The target is a carrier domain-containing protein from Streptomyces, or possibly one domain of it: MEQAATGTEETTLTAVRDVVAPLWCEALQVPEVADADDFFALGGHSLAALHVMTTVEQTYQVELGGVRDIWENPTLGEFVAAVAALVTDPAE

The starting design is an 85-residue minibinder: SMNYEISKRAKEIKKKFYKEIEKGNYDKAEEYLEEFDKVQDEEWKYMKKLYREGEMEELGKSWELAEKHFKAYKRMRKVLKEARQ

Predicted structure:
Amino acid sequence: MEQAATGTEETTLTAVRDVVAPLWCEALQVPEVADADDFFALGGHSLAALHVMTTVEQTYQVELGGVRDIWENPTLGEFVAAVAALVTDPAE
Amino acid sequence: SMNYEISKRAKEIKKKFYKEIEKGNYDKAEEYLEEFDKVQDEEWKYMKKLYREGEMEELGKSWELAEKHFKAYKRMRKVLKEARQ
């Protein structure tokens, strides 16, 4: 069986980033985003946030904890990590 | 409206939170903080409904209220943490 630690987490982070980064690009109308880019500094607002978050929920069949998930995790890297944790969480 | 009902409940819980802080009842204050968090969950569900229904103007209003509630939540969380030190 795979190790529960680093290997699985890194693979999940990469997979989630490959989904989320294009969503941010689409919603924010920018050609690319880096892990350090802040959703709101790039012009994010209610409509863009709801688009990203509801698409994530549908893609992974999860429920995000609310708008605070993006307010407390406003950079791409932080948001991706938050989503990845939900996708790999064996207990909810 | 739902925004009015959410805002009214948030305001009432906030008053109770600070009342218990003044009394030194920090476990009870934490219970109210958790209740406030549940109101934010209801707010999130409402915003998703508005988004799904295409109610863009009302979504914007709900988003602004949610931002105020999140700032209040962070402040209450900080106050409780400092009170427990």

The site is largely helical. Target Phe40, Leu47, Leu50, Met53, Val67 and Trp71 form a hydrophobic surface, accompanied by the charged Glu57, Arg68 and Glu72. The binder meets it with helices 2 and 3.

All structures and outcomes here are computed predictions, not assay measurements. Each round mutates the reference, the best design so far, and only an improvement replaces it.

## Round 1: Three aromatics

Binder Trp44 goes to Gly, Trp63 to Leu and Phe70 to Tyr. On the target, Trp44 covers Leu50, Met53, Gly66 and Val67; Trp63 meets Phe40, Ser46, Ala49, Leu50, Val67 and Trp71; and Phe70 touches Arg68, Trp71 and Glu72.

The combination is predicted to be damaging. Gly44 only grazes target Gly65, and Leu63 reaches just Ser46 and Leu47. Tyr70 hydrogen-bonds to target Trp71 and Glu72, but lost hydrophobic burial probably outweighs this.

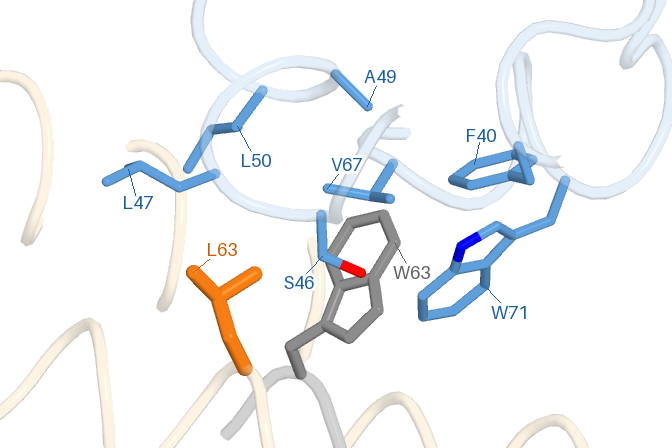
Trp63 to Leu, old side chain gray and new orange, with target residues including Phe40, Leu50 and Trp71 in blue. Dashes in these pictures mark polar contacts in a single prediction; the text goes by what most predictions agree on, which may be fewer bonds.

## Round 2: Along helix 3

Binder Met56, against target Leu47, becomes Phe. Phe70, against target Arg68, Trp71 and Glu72, becomes Thr, and Arg77, salt-bridged to that glutamate, becomes Tyr.

Together they are expected to help, and this design becomes the reference. Phe56 keeps target Leu47, Thr70 keeps Arg68 and Trp71, and Tyr77 has no lasting partner. Binder Trp63 trades target Trp71 for Ile70, suggesting a favorable resettling, though no single mutation can be credited.

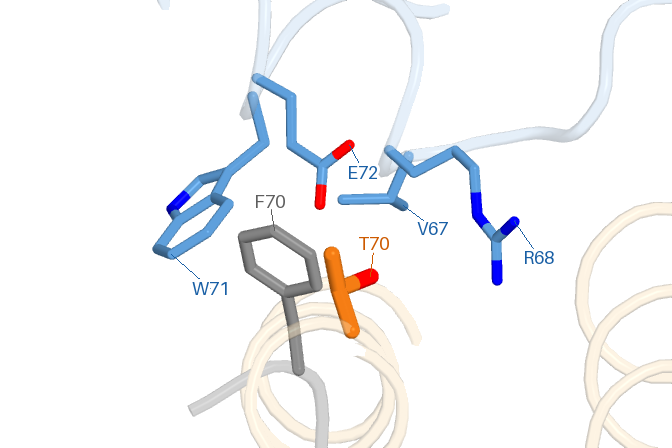
Phe70 to Thr, with target Val67, Arg68, Trp71 and Glu72.

## Round 3: Positions 44, 63 and 73

Binder Trp44 goes to Gly, Trp63 to Leu and Tyr73 to Phe. Both tryptophans touch target Leu50, and Trp44 now hydrogen-bonds to target Glu57 and the Leu64 backbone; Tyr73 makes no persistent contact.

The set is predicted to be severely damaging, and no reliable complex emerges. Removing two broad indole rings is the likeliest cause.

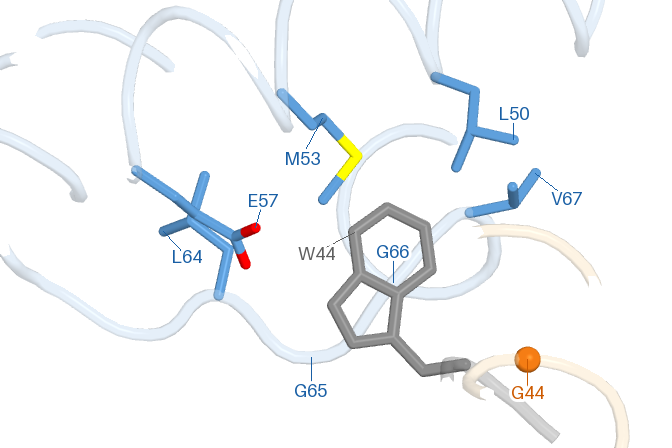
Trp44 to Gly, with target Leu50, Met53 and Glu57.

## Round 4: Position 63

Binder Trp63 alone changes to Leu. Its ring lies among target Phe40, Ser46, Ala49, Leu50, Val67 and Ile70.

This is expected to hurt greatly, leaving the binder's placement uncertain. Hydrophobicity alone seems insufficient, since leucine lacks the indole's reach and flat face.

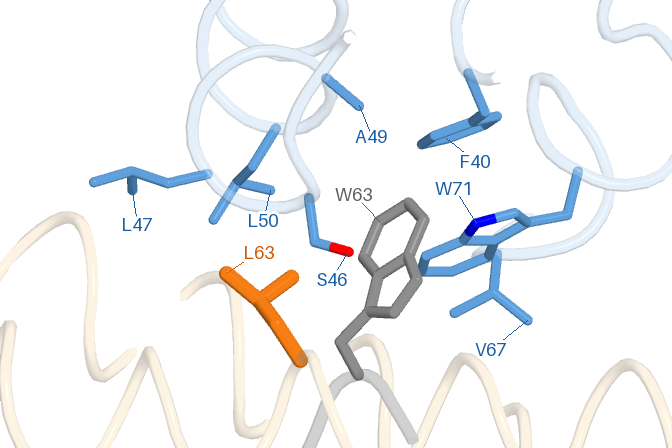
Trp63 to Leu, with target Phe40, Ala49, Leu50 and Val67.

## Round 5: Positions 63, 67 and 73

Binder Trp63 to Leu, on the hydrophobic patch, is joined by Glu67 to Leu and Tyr73 to Lys. Glu67 rests against target Trp71, while Tyr73 has no regular partner.

Severe damage is predicted, with no dependable binding geometry. Losing Trp63 could account for it, so the other mutations cannot be judged.

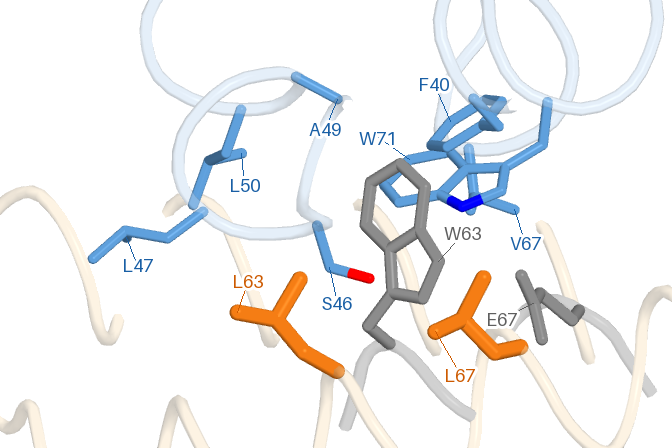
Trp63 to Leu and Glu67 to Leu, with target Phe40, Leu50 and Trp71.

## Round 6: Positions 14, 66 and 70

Binder Lys14, in helix 1 and without stable target contact, becomes Glu. Ala66, against target Val67, and Thr70, against target Arg68 and Trp71, both become Phe.

The trio is predicted to be strongly damaging, and the binder cannot be placed reliably. The starting design accommodates Phe70, so crowding at position 66 is a plausible but unproven cause.

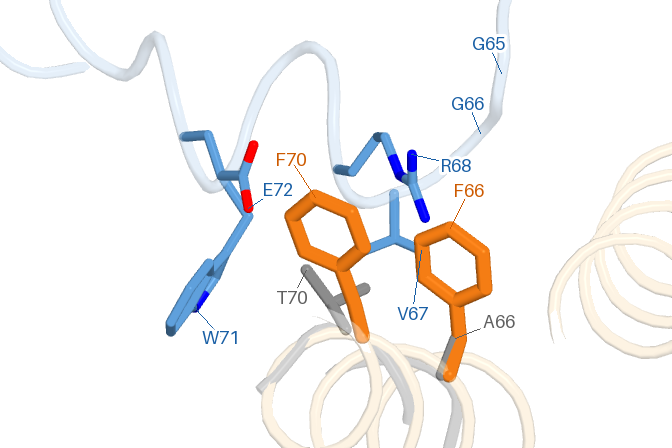
Thr70 to Phe and Ala66 to Phe, overlaid on the reference pose, with target Val67, Arg68 and Trp71.

## Round 7: Position 59

Binder Leu59, which leans from helix 3 onto target Leu50, is mutated to Asp.

The mutation is expected to hurt badly. Asp59 holds no consistent contact, although binder Phe56 gains target Ser46 and Leu50. A carboxylate is costly to strip of water and probably suits this nonpolar spot poorly.

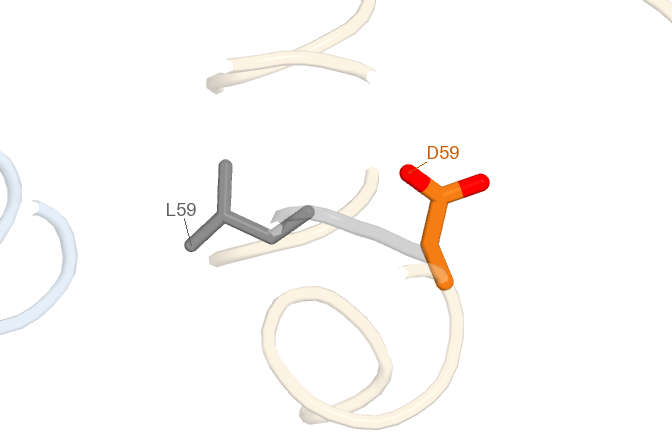
Leu59 to Asp, with the old binder overlaid on the new pose and no target residue near enough to draw.

## Round 8: Histidine at 63

Binder Trp63 to His puts a smaller aromatic ring in place of the one touching target Phe40, Leu50 and their neighbors.

The prediction is heavy damage, without a trustworthy arrangement of the chains. Imidazole is presumably too small and polar to replace indole.

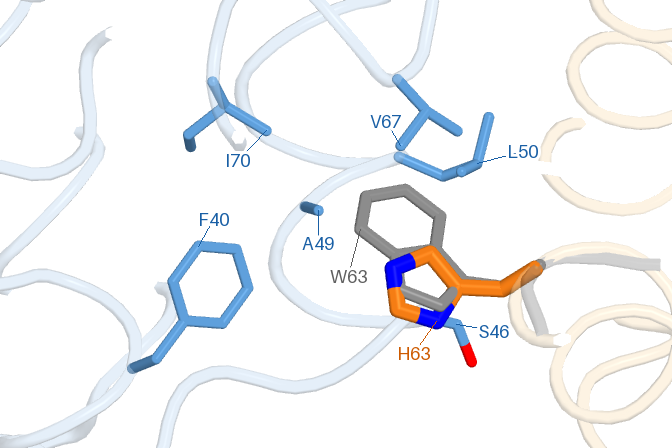
Trp63 to His, overlaid on the reference pose, with target Phe40, Leu50 and Ile70.

## Round 9: Valine at 59

Binder Leu59 to Val shortens the side chain facing target Leu50.

This is predicted to be tolerated, and the reference stands. Val59 touches target Leu47 and Leu50, while binder Tyr51 loses its hydrogen bond to target His51. Set beside aspartate, valine suggests that nonpolar character matters more here than exact shape.

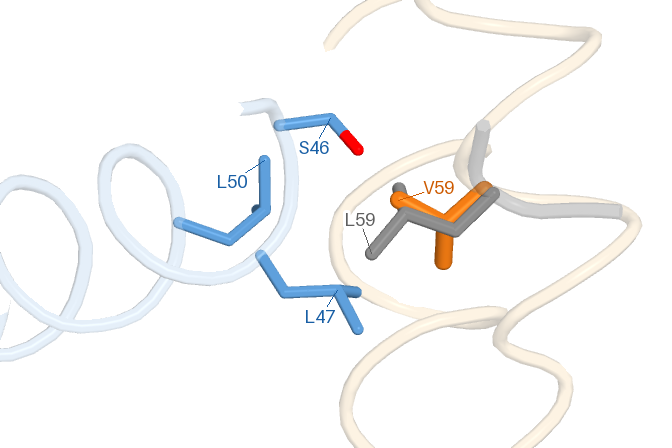
Leu59 to Val, with target Ser46, Leu47 and Leu50.

## Round 10: Position 37

In helix 2, binder Asp37 forms a salt bridge with target Arg68. It becomes Val.

The change is expected to hurt. Valine merely brushes the arginine, and the missing charge pair is the likely cost.

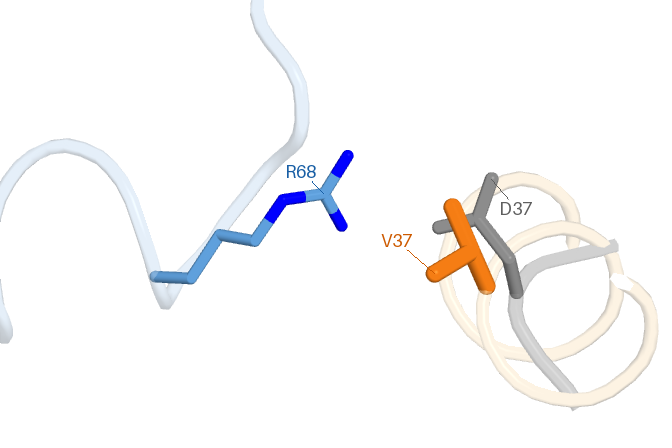
Asp37 to Val, with target Arg68.

## Round 11: Position 67

Binder Glu67, lying against target Trp71, changes to Val.

The mutation is predicted to be advantageous and enters the reference. Valine keeps the Trp71 contact, although binder Trp63 loses target Ile70. A compact hydrocarbon probably suits the target's indole better than a carboxylate does.

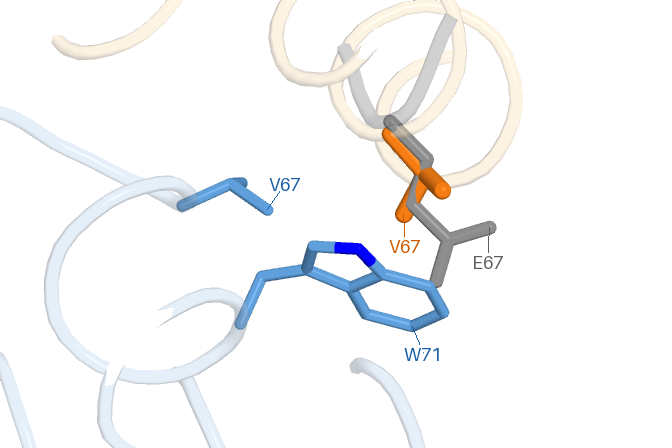
Binder Glu67 to Val, with target Val67 and Trp71.

## Round 12: Positions 47, 51 and 66

Binder Met47 goes to Ile, Tyr51 to Leu and Ala66 to Tyr. Met47 and Ala66 touch target Val67; Tyr51 spans target Leu47, Leu50 and Thr54 and hydrogen-bonds to His51.

These mutations are expected to hurt severely, and no credible complex results. Bulk at 66 is again suspect, but either helix 2 mutation may contribute.

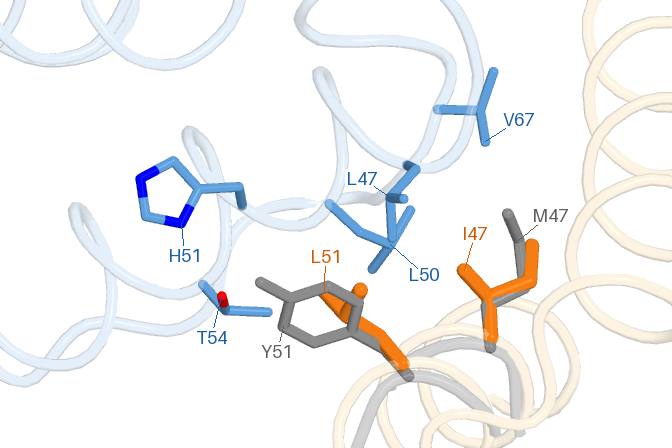
Tyr51 to Leu and Met47 to Ile, overlaid on the reference pose, with target Leu50, His51 and Val67.

## Round 13: Leucine at 63

Binder Trp63 to Leu recurs in the updated reference, where the ring contacts target Phe40, Ser46, Ala49, Leu50 and Val67.

Once more it is predicted to be highly damaging, with the binding mode unresolved. The binder's new valine apparently cannot compensate for the lost indole.

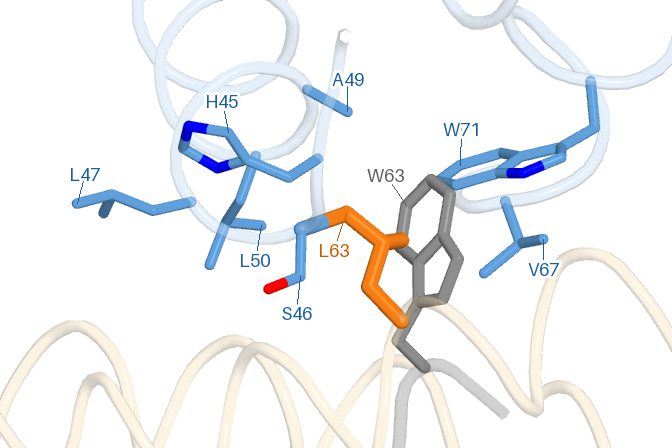
Trp63 to Leu, with target Ser46, Ala49, Leu50 and Val67.

## Round 14: Position 56

Binder Phe56, early in helix 3 and touching target Leu47, becomes Asp.

The predicted effect is neutral, so Phe56 stays. Aspartate still touches Leu47, perhaps keeping its charge in water. This hints that the ring contributes little to the gain in round 2.

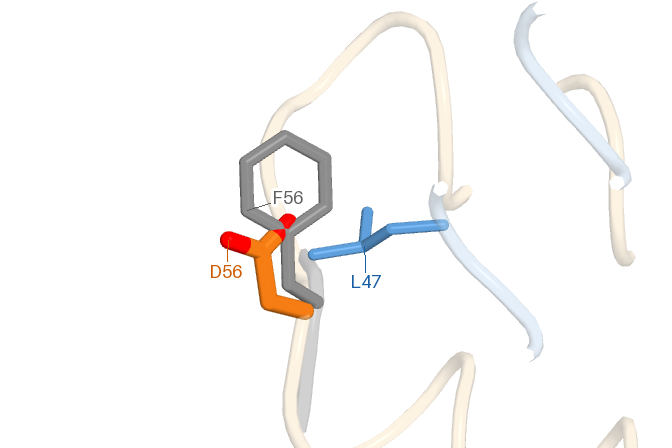
Phe56 to Asp, with target Leu47.

## Round 15: Phenylalanine at 67

Binder Val67 to Phe enlarges the side chain beside target Trp71.

It is predicted to be very damaging. The ring reaches target Phe40, Val67 and Trp71, but other contacts rearrange: binder Gln40 and Tyr51 lose hydrogen bonds to target Arg68 and His51, respectively, while binder Asp41 gains a salt bridge to Arg68. The extra bulk may shift the helices unfavorably.

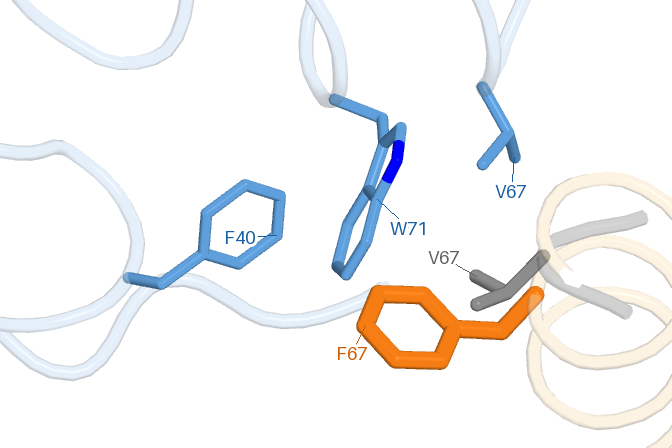
Binder Val67 to Phe, with target Phe40, Val67 and Trp71.

## Round 16: Isoleucine at 67

Binder Val67 to Ile adds one carbon next to target Trp71.

Isoleucine is expected to be tolerated, leaving the reference unchanged. It preserves the Trp71 contact, probably because its branched shape resembles valine's.

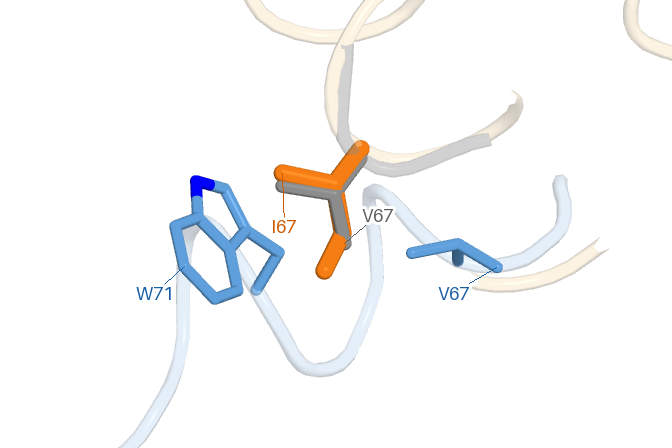
Binder Val67 to Ile, with target Val67 and Trp71.

## Round 17: Position 45

Binder Lys45, in helix 2 and only just reaching target Glu63, becomes Arg.

This is expected neither to help nor to hurt, and it is not kept. Arg45 forms a salt bridge with Glu63, which may be too exposed to water to add much.

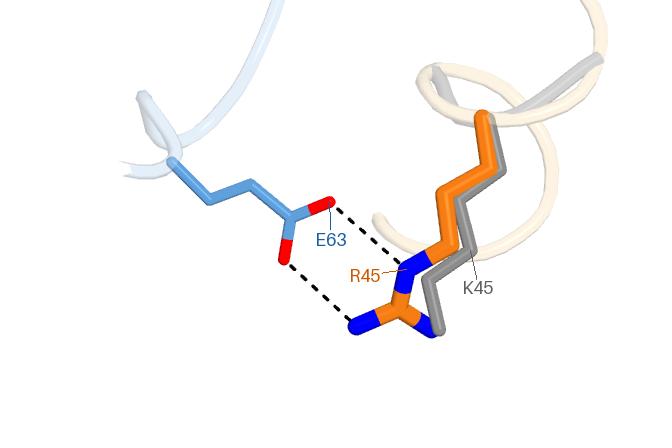
Lys45 to Arg, with target Glu63.

## The resulting design

The best design is the reference from round 11, carrying Met56 to Phe, Glu67 to Val, Phe70 to Thr and Arg77 to Tyr. Its interface is modelled with confidence, and it is predicted to be far better than the start.

Its sequence is: SMNYEISKRAKEIKKKFYKEIEKGNYDKAEEYLEEFDKVQDEEWKYMKKLYREGEFEELGKSWELAVKHTKAYKRMYKVLKEARQ

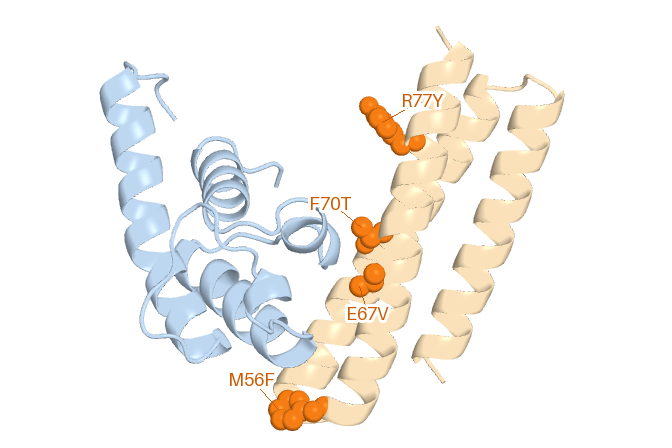
The final complex, target pale blue and binder pale orange, with side chains that differ from the start as orange spheres.

The predictions favor tryptophan at binder position 63, spread across target Phe40, Ala49, Leu50 and Val67. Around it they favor leucine or valine at 59 for target Leu50, valine or isoleucine at 67 for target Trp71, and aspartate at 37 for target Arg68. Binder Trp44, Met47, Tyr51, Ala66 and Thr70 also seem worth keeping, though their evidence comes only from combined mutations. Positions 45 and 56 appear more permissive. The predictions argue against a smaller residue at 63, a carboxylate at 59 or 67, loss of the charge at 37, and a bulky ring at 67 or, less certainly, at 66.